# Varying a nanobody against the KinB signaling pathway activation protein

The target is the KinB signaling pathway activation protein from Bacillales, or possibly one domain of it. The site is a helical surface that mixes hydrophobic side chains with charged, mostly acidic ones.

Target sequence: MAVILGLQELQKEKQLKFERRLLRELSIDDMKGRIQRYFGQDFMEVLVEGYFDVAIEAFLLGANYSKFGYYGESVDDVRARCFKEEKFLIDTLFNFILYWREVTANNAFDEGLFYCCEGFVGEWWQDGFKTGEKRYKMKLH

Starting nanobody: QLQLVESGGGLVQAGGSMRLSCAASRNVVFFIMGWHRQAPGKQRELVAKIAATSTEYADSVKGRFTISRDNTKNTVYLQMNSLKVEDTAVYYCAARRLSSGISYWGQGTQVTVSS

Modelled complex:
């Protein structure tokens, strides 16, 4: 009976198709380049999958909230709407990096790590927001 | 596309302990993971959830249940101690993506606590 809730499953499938279309525009080289810019050229390969996951989630978060920008809200106001979600991604990335540094005995202190996480997530969010706004303009016109 | 598979359920005596596992088909580090339960004739209720830095528990299980995760195994656990007959339910693993709000559910595992 819960399996026959067709409307909710259809909406979920449409959302997933939308996400896949957006992600086709992301370049592995661009993602790696941004990782290097924020976290250095010597980042561990074990971290790459996590960096990609965060980049994708931040991008999709911005894209999903871009409808509010299309309807007139400033980018800063829209970003405030998803403050908790963005903070979650930043905190999770930060703890993910700290965890792997401990496991690999790479405990060099880095006062700027949190700010790098914040910048990395924020930049992907903004790219997603811009891409999502373009999509809404095209669908409505 | 995320699949969640629960295991570890079964029959246990009151006062006993049991550990449930939820294996994810992919990396779930950036998901909010949780356990819910549904007793016969009752609505599904949140038991515990774990986010990046925090955990949350239903009042009825605080101090007795512990949620944890092992990101290297893509697995979430529910350690249940001091079990009571009222803990009898089907336990479901759940994952929620914050970017889209989409929730994924496992098939559930039966936990039966006998007196």

All structures and binding effects described here are computed, and none has been measured. Residues are numbered sequentially along each chain, without an antibody numbering scheme.

In the starting model, the binder's CDR1 rests F30 on a largely nonpolar patch and pairs R26 with target D53. CDR2 lies against target F88, while R97 in CDR3 forms salt bridges with target E19 and E57. Each variant is built on, and compared with, the template, meaning the best design so far.

## 1. I102G

With I102G in CDR3, the modelled interface deteriorates. The isoleucine lies against target K12, Q15 and L16, and glycine has no side chain to fill that space. Lost packing is the likely cause, although the variant has no reliable pose to confirm it.

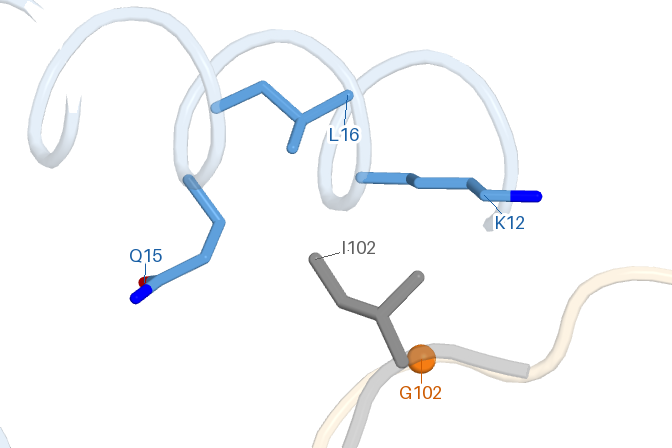
I102G beside target K12, Q15 and L16, with the old side chain in gray, the new residue in orange and the target in blue. Each close-up shows one of several predicted models, with close polar atoms joined by dashes; some don't hold up in repeat predictions, and the text doesn't count them.

## 2. L98K

The CDR3 replacement L98K makes the modelled interface worse. Leucine touches target E85 and F88. Lysine could in principle pair with the glutamate, but its placement is uncertain, and a charge may be poorly suited to the neighboring aromatic ring.

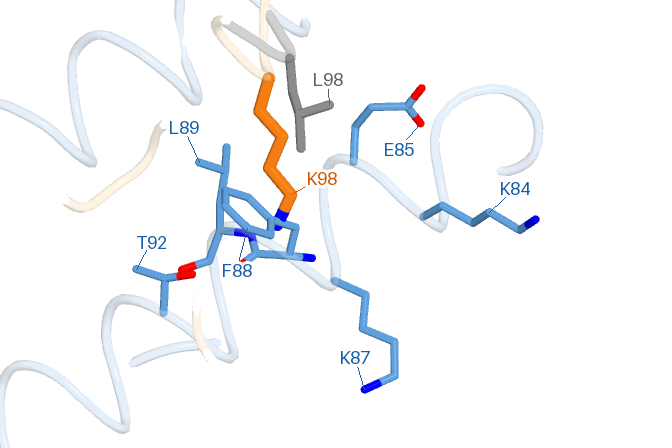
L98K among target residues including E85, F88 and L89.

## 3. S99M

S99M, also in CDR3, leaves the modelled interface about level, and the template keeps serine. That serine hydrogen-bonds to target E57, sits against L60 and L61, and bonds to N64 through its backbone. Methionine might trade the hydroxyl's bond for nonpolar contact, but no dependable pose shows this.

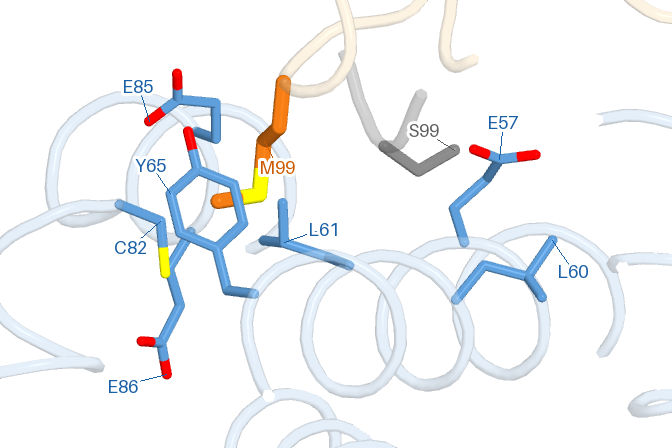
S99M with nearby target residues including E57, L60 and L61.

## 4. F30W

The modelled interface deteriorates when CDR1 takes F30W. Phenylalanine fits among target G50, D53, V54, T92 and L93. Tryptophan's contacts are unresolved, but its larger ring system may be too much for this space.

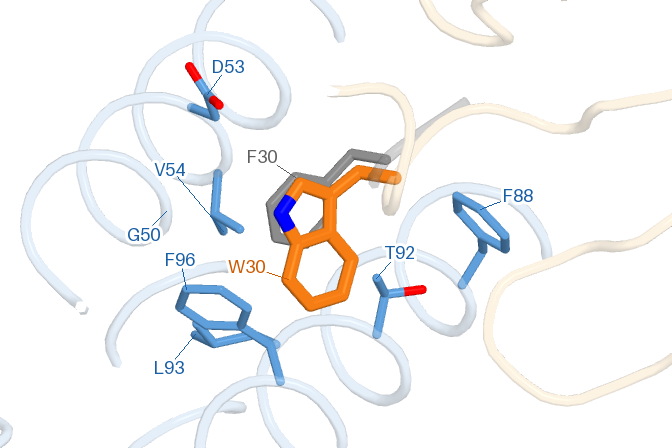
F30W amid target residues including G50, V54, T92 and L93.

## 5. A52T

A52T in CDR2 sets the modelled interface back. Alanine sits against target F88 and T92. Threonine branches close to the backbone and may crowd them, though the model cannot place the variant with confidence.

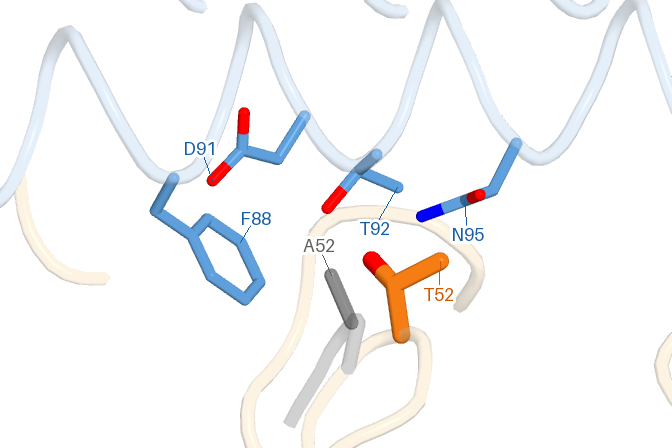
A52T facing target F88, D91, T92 and N95.

## 6. S103G

After S103G in CDR3, the modelled interface is essentially unchanged, so the replacement is not kept. Serine only grazes target K12, which suggests there is little to lose. The variant's own pose is uncertain.

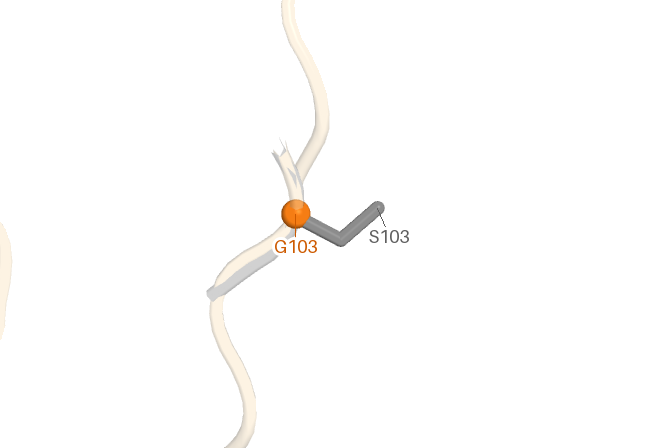
S103G, with no target residue close enough to draw.

## 7. F31S

With F31S in CDR1, the modelled interface worsens. Phenylalanine makes only marginal contact with target F88, and the variant lacks a trustworthy pose, so contacts do not explain the result. The ring may help support its own loop.

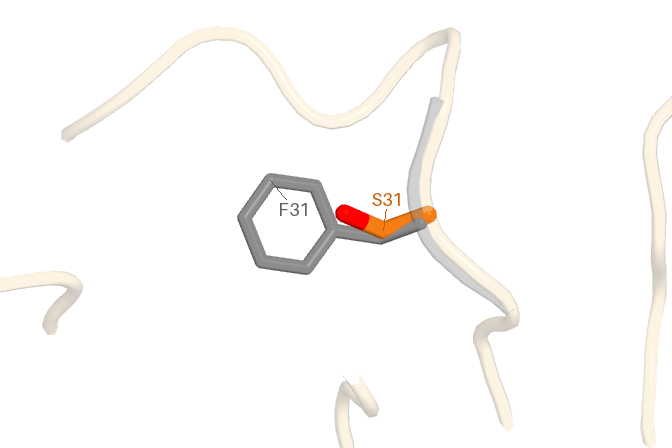
F31S, with no target residue within drawing range.

## 8. L98R

L98R causes the modelled interface to deteriorate. Arginine's position is undetermined, but like lysine it puts a long, charged chain where leucine meets target E85 and F88. A nearby acid is apparently not enough to make a positive charge useful.

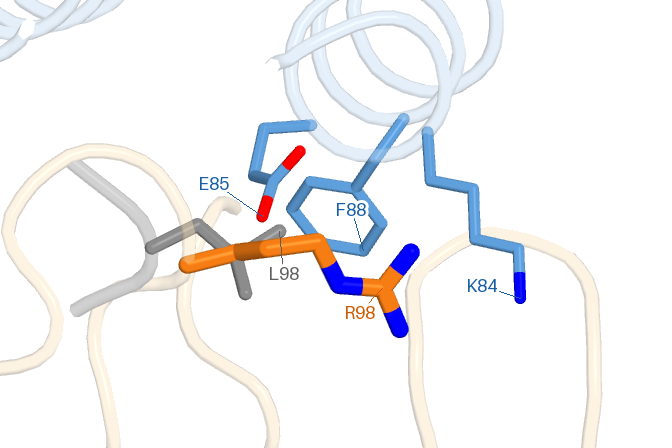
L98R next to target K84, E85 and F88.

## 9. S99K

The modelled interface loses ground with S99K. The hydroxyl that bonds to target E57 is gone, and no firm pose shows a salt bridge taking its place. Since the similarly long methionine is tolerated, charge near target L60 and L61 is a likelier problem than size.

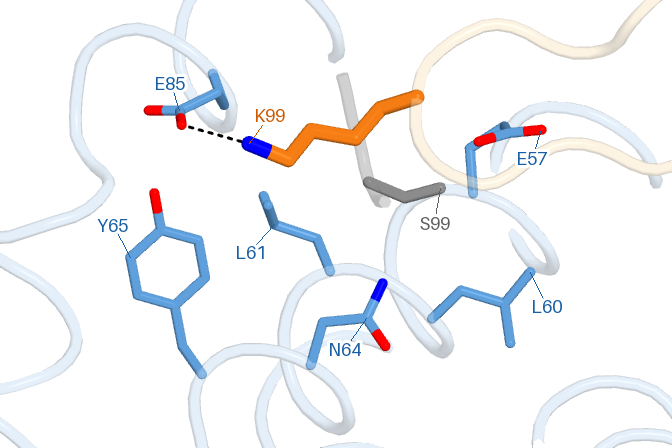
S99K among target residues including E57, L60, L61 and N64.

## 10. I102A

I102A gives a poorer modelled interface. The new contacts are uncertain, but a methyl group probably cannot cover target K12, Q15 and L16 as isoleucine does, in line with the glycine result.

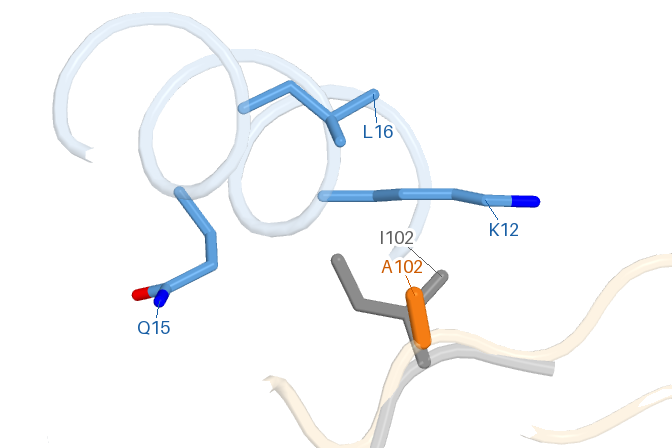
I102A alongside target K12, Q15 and L16.

## 11. S100N

When CDR3 carries S100N, the modelled interface deteriorates. Serine rests against target Q15. The bulkier amide may be hard to accommodate, though without a settled pose the cause remains open.

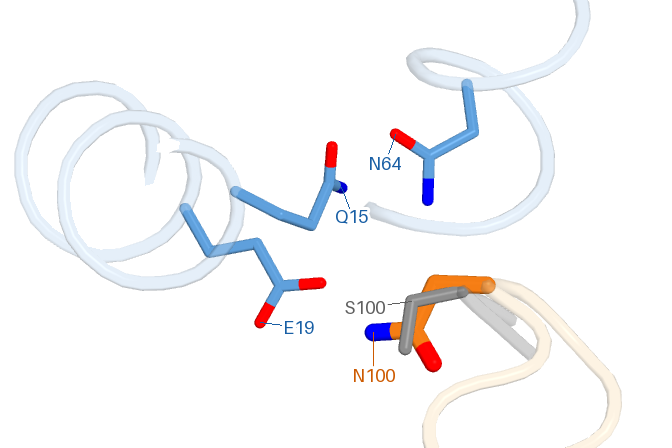
S100N near target Q15, E19 and N64.

## 12. L98W

The replacement L98W worsens the modelled interface. Tryptophan offers more nonpolar surface than leucine, yet finds no convincing arrangement against target E85 and F88. Together with lysine and arginine, it suggests that large side chains fit poorly here, charged or not.

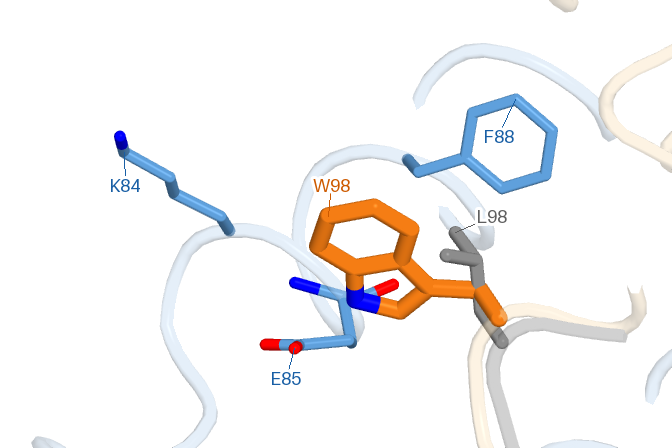
L98W beside target K84, E85 and F88.

## 13. I102E

The modelled interface declines with I102E. Glutamate might attract target K12, but it would also bring charge toward nonpolar L16 and acidic E19. The pose is unresolved, and losing isoleucine's hydrophobic packing is again a plausible cost.

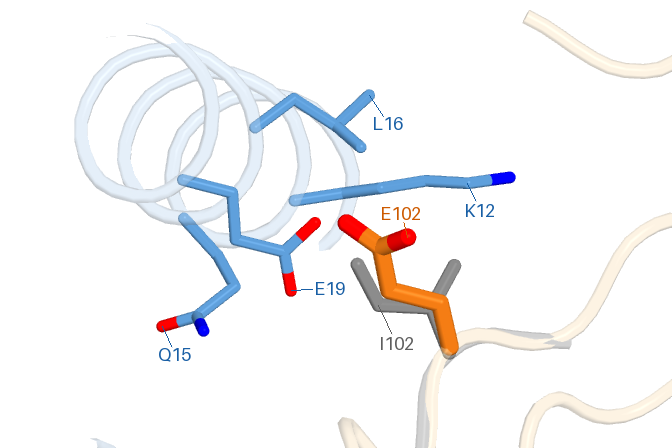
I102E with target K12, Q15, L16 and E19.

## 14. A52L

With A52L, the modelled interface deteriorates. Leucine cannot be reliably placed where alanine meets target F88 and T92. A polar and a nonpolar enlargement have now both fared worse, which points to limited room.

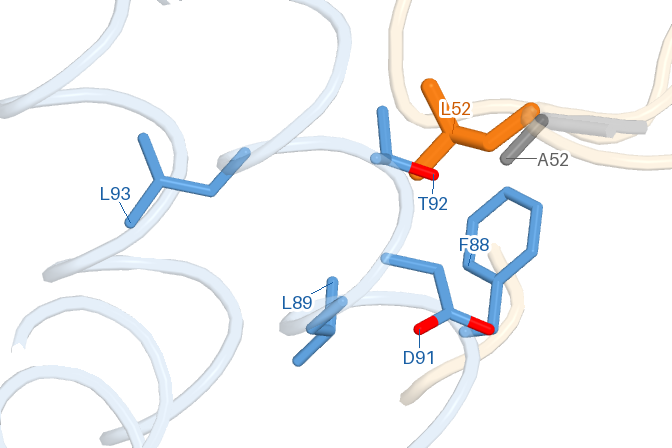
A52L among target residues including F88, L89 and T92.

## 15. A52G

A52G improves the modelled interface, and this variant becomes the template. Glycine gives up alanine's contacts with target F88 and T92, keeps no steady contact of its own, and the binder shifts.

Binder F30 now reaches target F96, and binder R97 meets target I56. Binder N27 exchanges its hydrogen bond to target D53 for a backbone bond to E49, while binder I32 and A51 leave target F88. Removing the methyl group, or freeing the backbone, may let the rest of the binder settle more favorably.

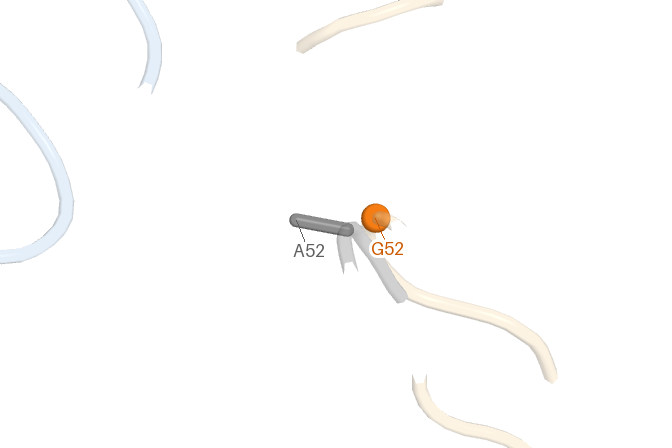
A52G, with no target residue near enough to be shown.

## 16. I102L

On the new template, I102L makes the modelled interface worse. In the shifted pose isoleucine lies against target E19 and R20, whereas leucine touches L16.

Binder A51, L98 and S100 gain contact with target F88, L89 and Q15, respectively. However, binder R97 leaves target I56, and backbone hydrogen bonds from binder N27 and G101 to target E49 and E19 disappear. The two side chains are the same size, so isoleucine's branching probably matters.

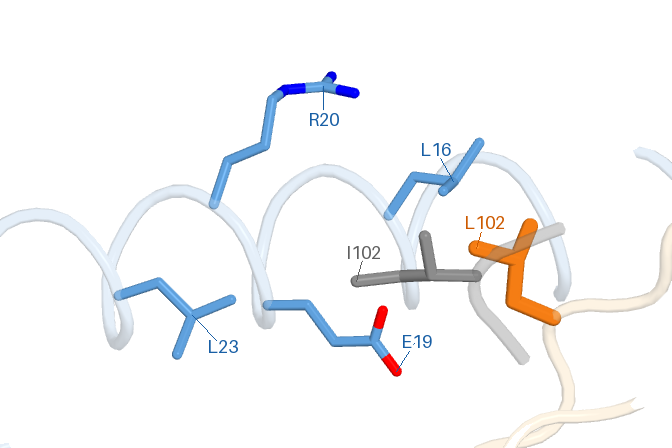
I102L near target L16, E19, R20 and L23.

## 17. L98P

The modelled interface improves greatly with L98P, which joins A52G in the template. Leucine had touched target E57 and F88, with a backbone hydrogen bond to E57. Proline loses that bond and nestles against target E85, F88 and L89.

Binder I32 and A51 return to target F88, and binder R97 regains its salt bridge with target E19. The contacts that A52G brought with target E49, F96 and I56 are lost. Proline's compact ring may fit where larger side chains do not, while holding CDR3 in a suitable shape.

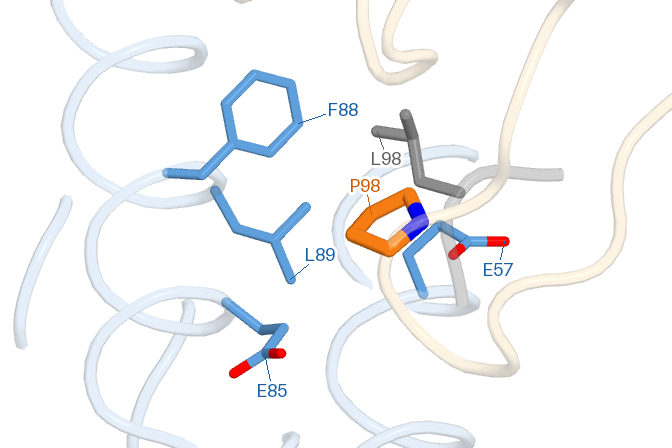
L98P with target E57, E85, F88 and L89.

## 18. T53W

With T53W in CDR2, the modelled interface improves, and the replacement is carried forward. Threonine scarcely reaches target N95, whereas tryptophan spreads across T92, N95, F96 and Y99. Binder F30 also regains target F96, and binder framework residue N71 meets target Y99. The broad ring probably helps by covering aromatic surface beyond threonine's reach.

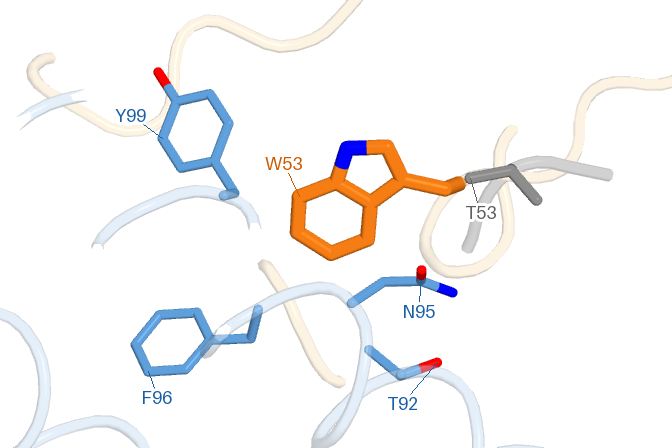
T53W beside target T92, N95, F96 and Y99.

## What the predictions favor

The best design carries A52G/T53W/L98P. Its interface is confidently modelled and is predicted to be far better than the starting one.

Final nanobody: QLQLVESGGGLVQAGGSMRLSCAASRNVVFFIMGWHRQAPGKQRELVAKIAGWSTEYADSVKGRFTISRDNTKNTVYLQMNSLKVEDTAVYYCAARRPSSGISYWGQGTQVTVSS

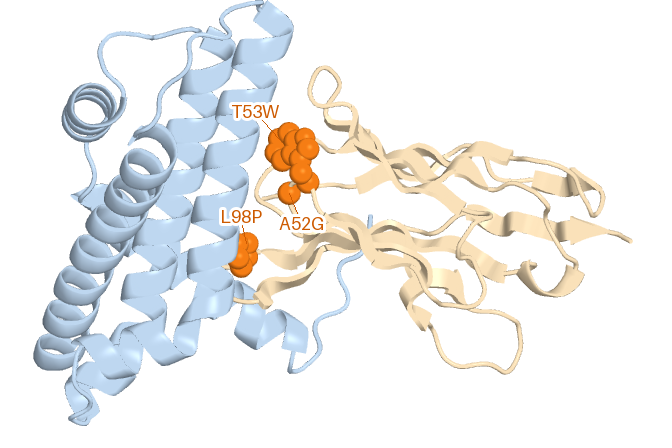
The whole final complex, with the target in pale blue, the binder in pale orange and side chains that differ from the start as orange spheres.

The predictions favor a binder that covers the target's hydrophobic surface with closely fitted side chains. Binder F30 and W53 supply aromatic rings around target T92 and F96, and a compact proline at binder position 98 sits against target E85 and F88. Isoleucine at binder position 102, against target K12, Q15 and L16, outperforms every alternative tried. Glycine is preferred at binder position 52, apparently for the room or flexibility it provides.

Polar contacts accompany this packing. Binder R26 pairs with target D53, and binder R97 with target E19 and E57, although neither arginine was varied. Binder S99 hydrogen-bonds to target E57 and N64, with methionine tolerated in its place.

On the binder, the predictions argue against enlarging positions 30 and 52, placing long or bulky side chains at 98, and shrinking, charging or rebranching 102. They also disfavor serine at 31, lysine at 99 and asparagine at 100. Added positive charge does not help where it is tried, despite the target's nearby acids, and added bulk helps only at binder position 53, facing target F96 and Y99.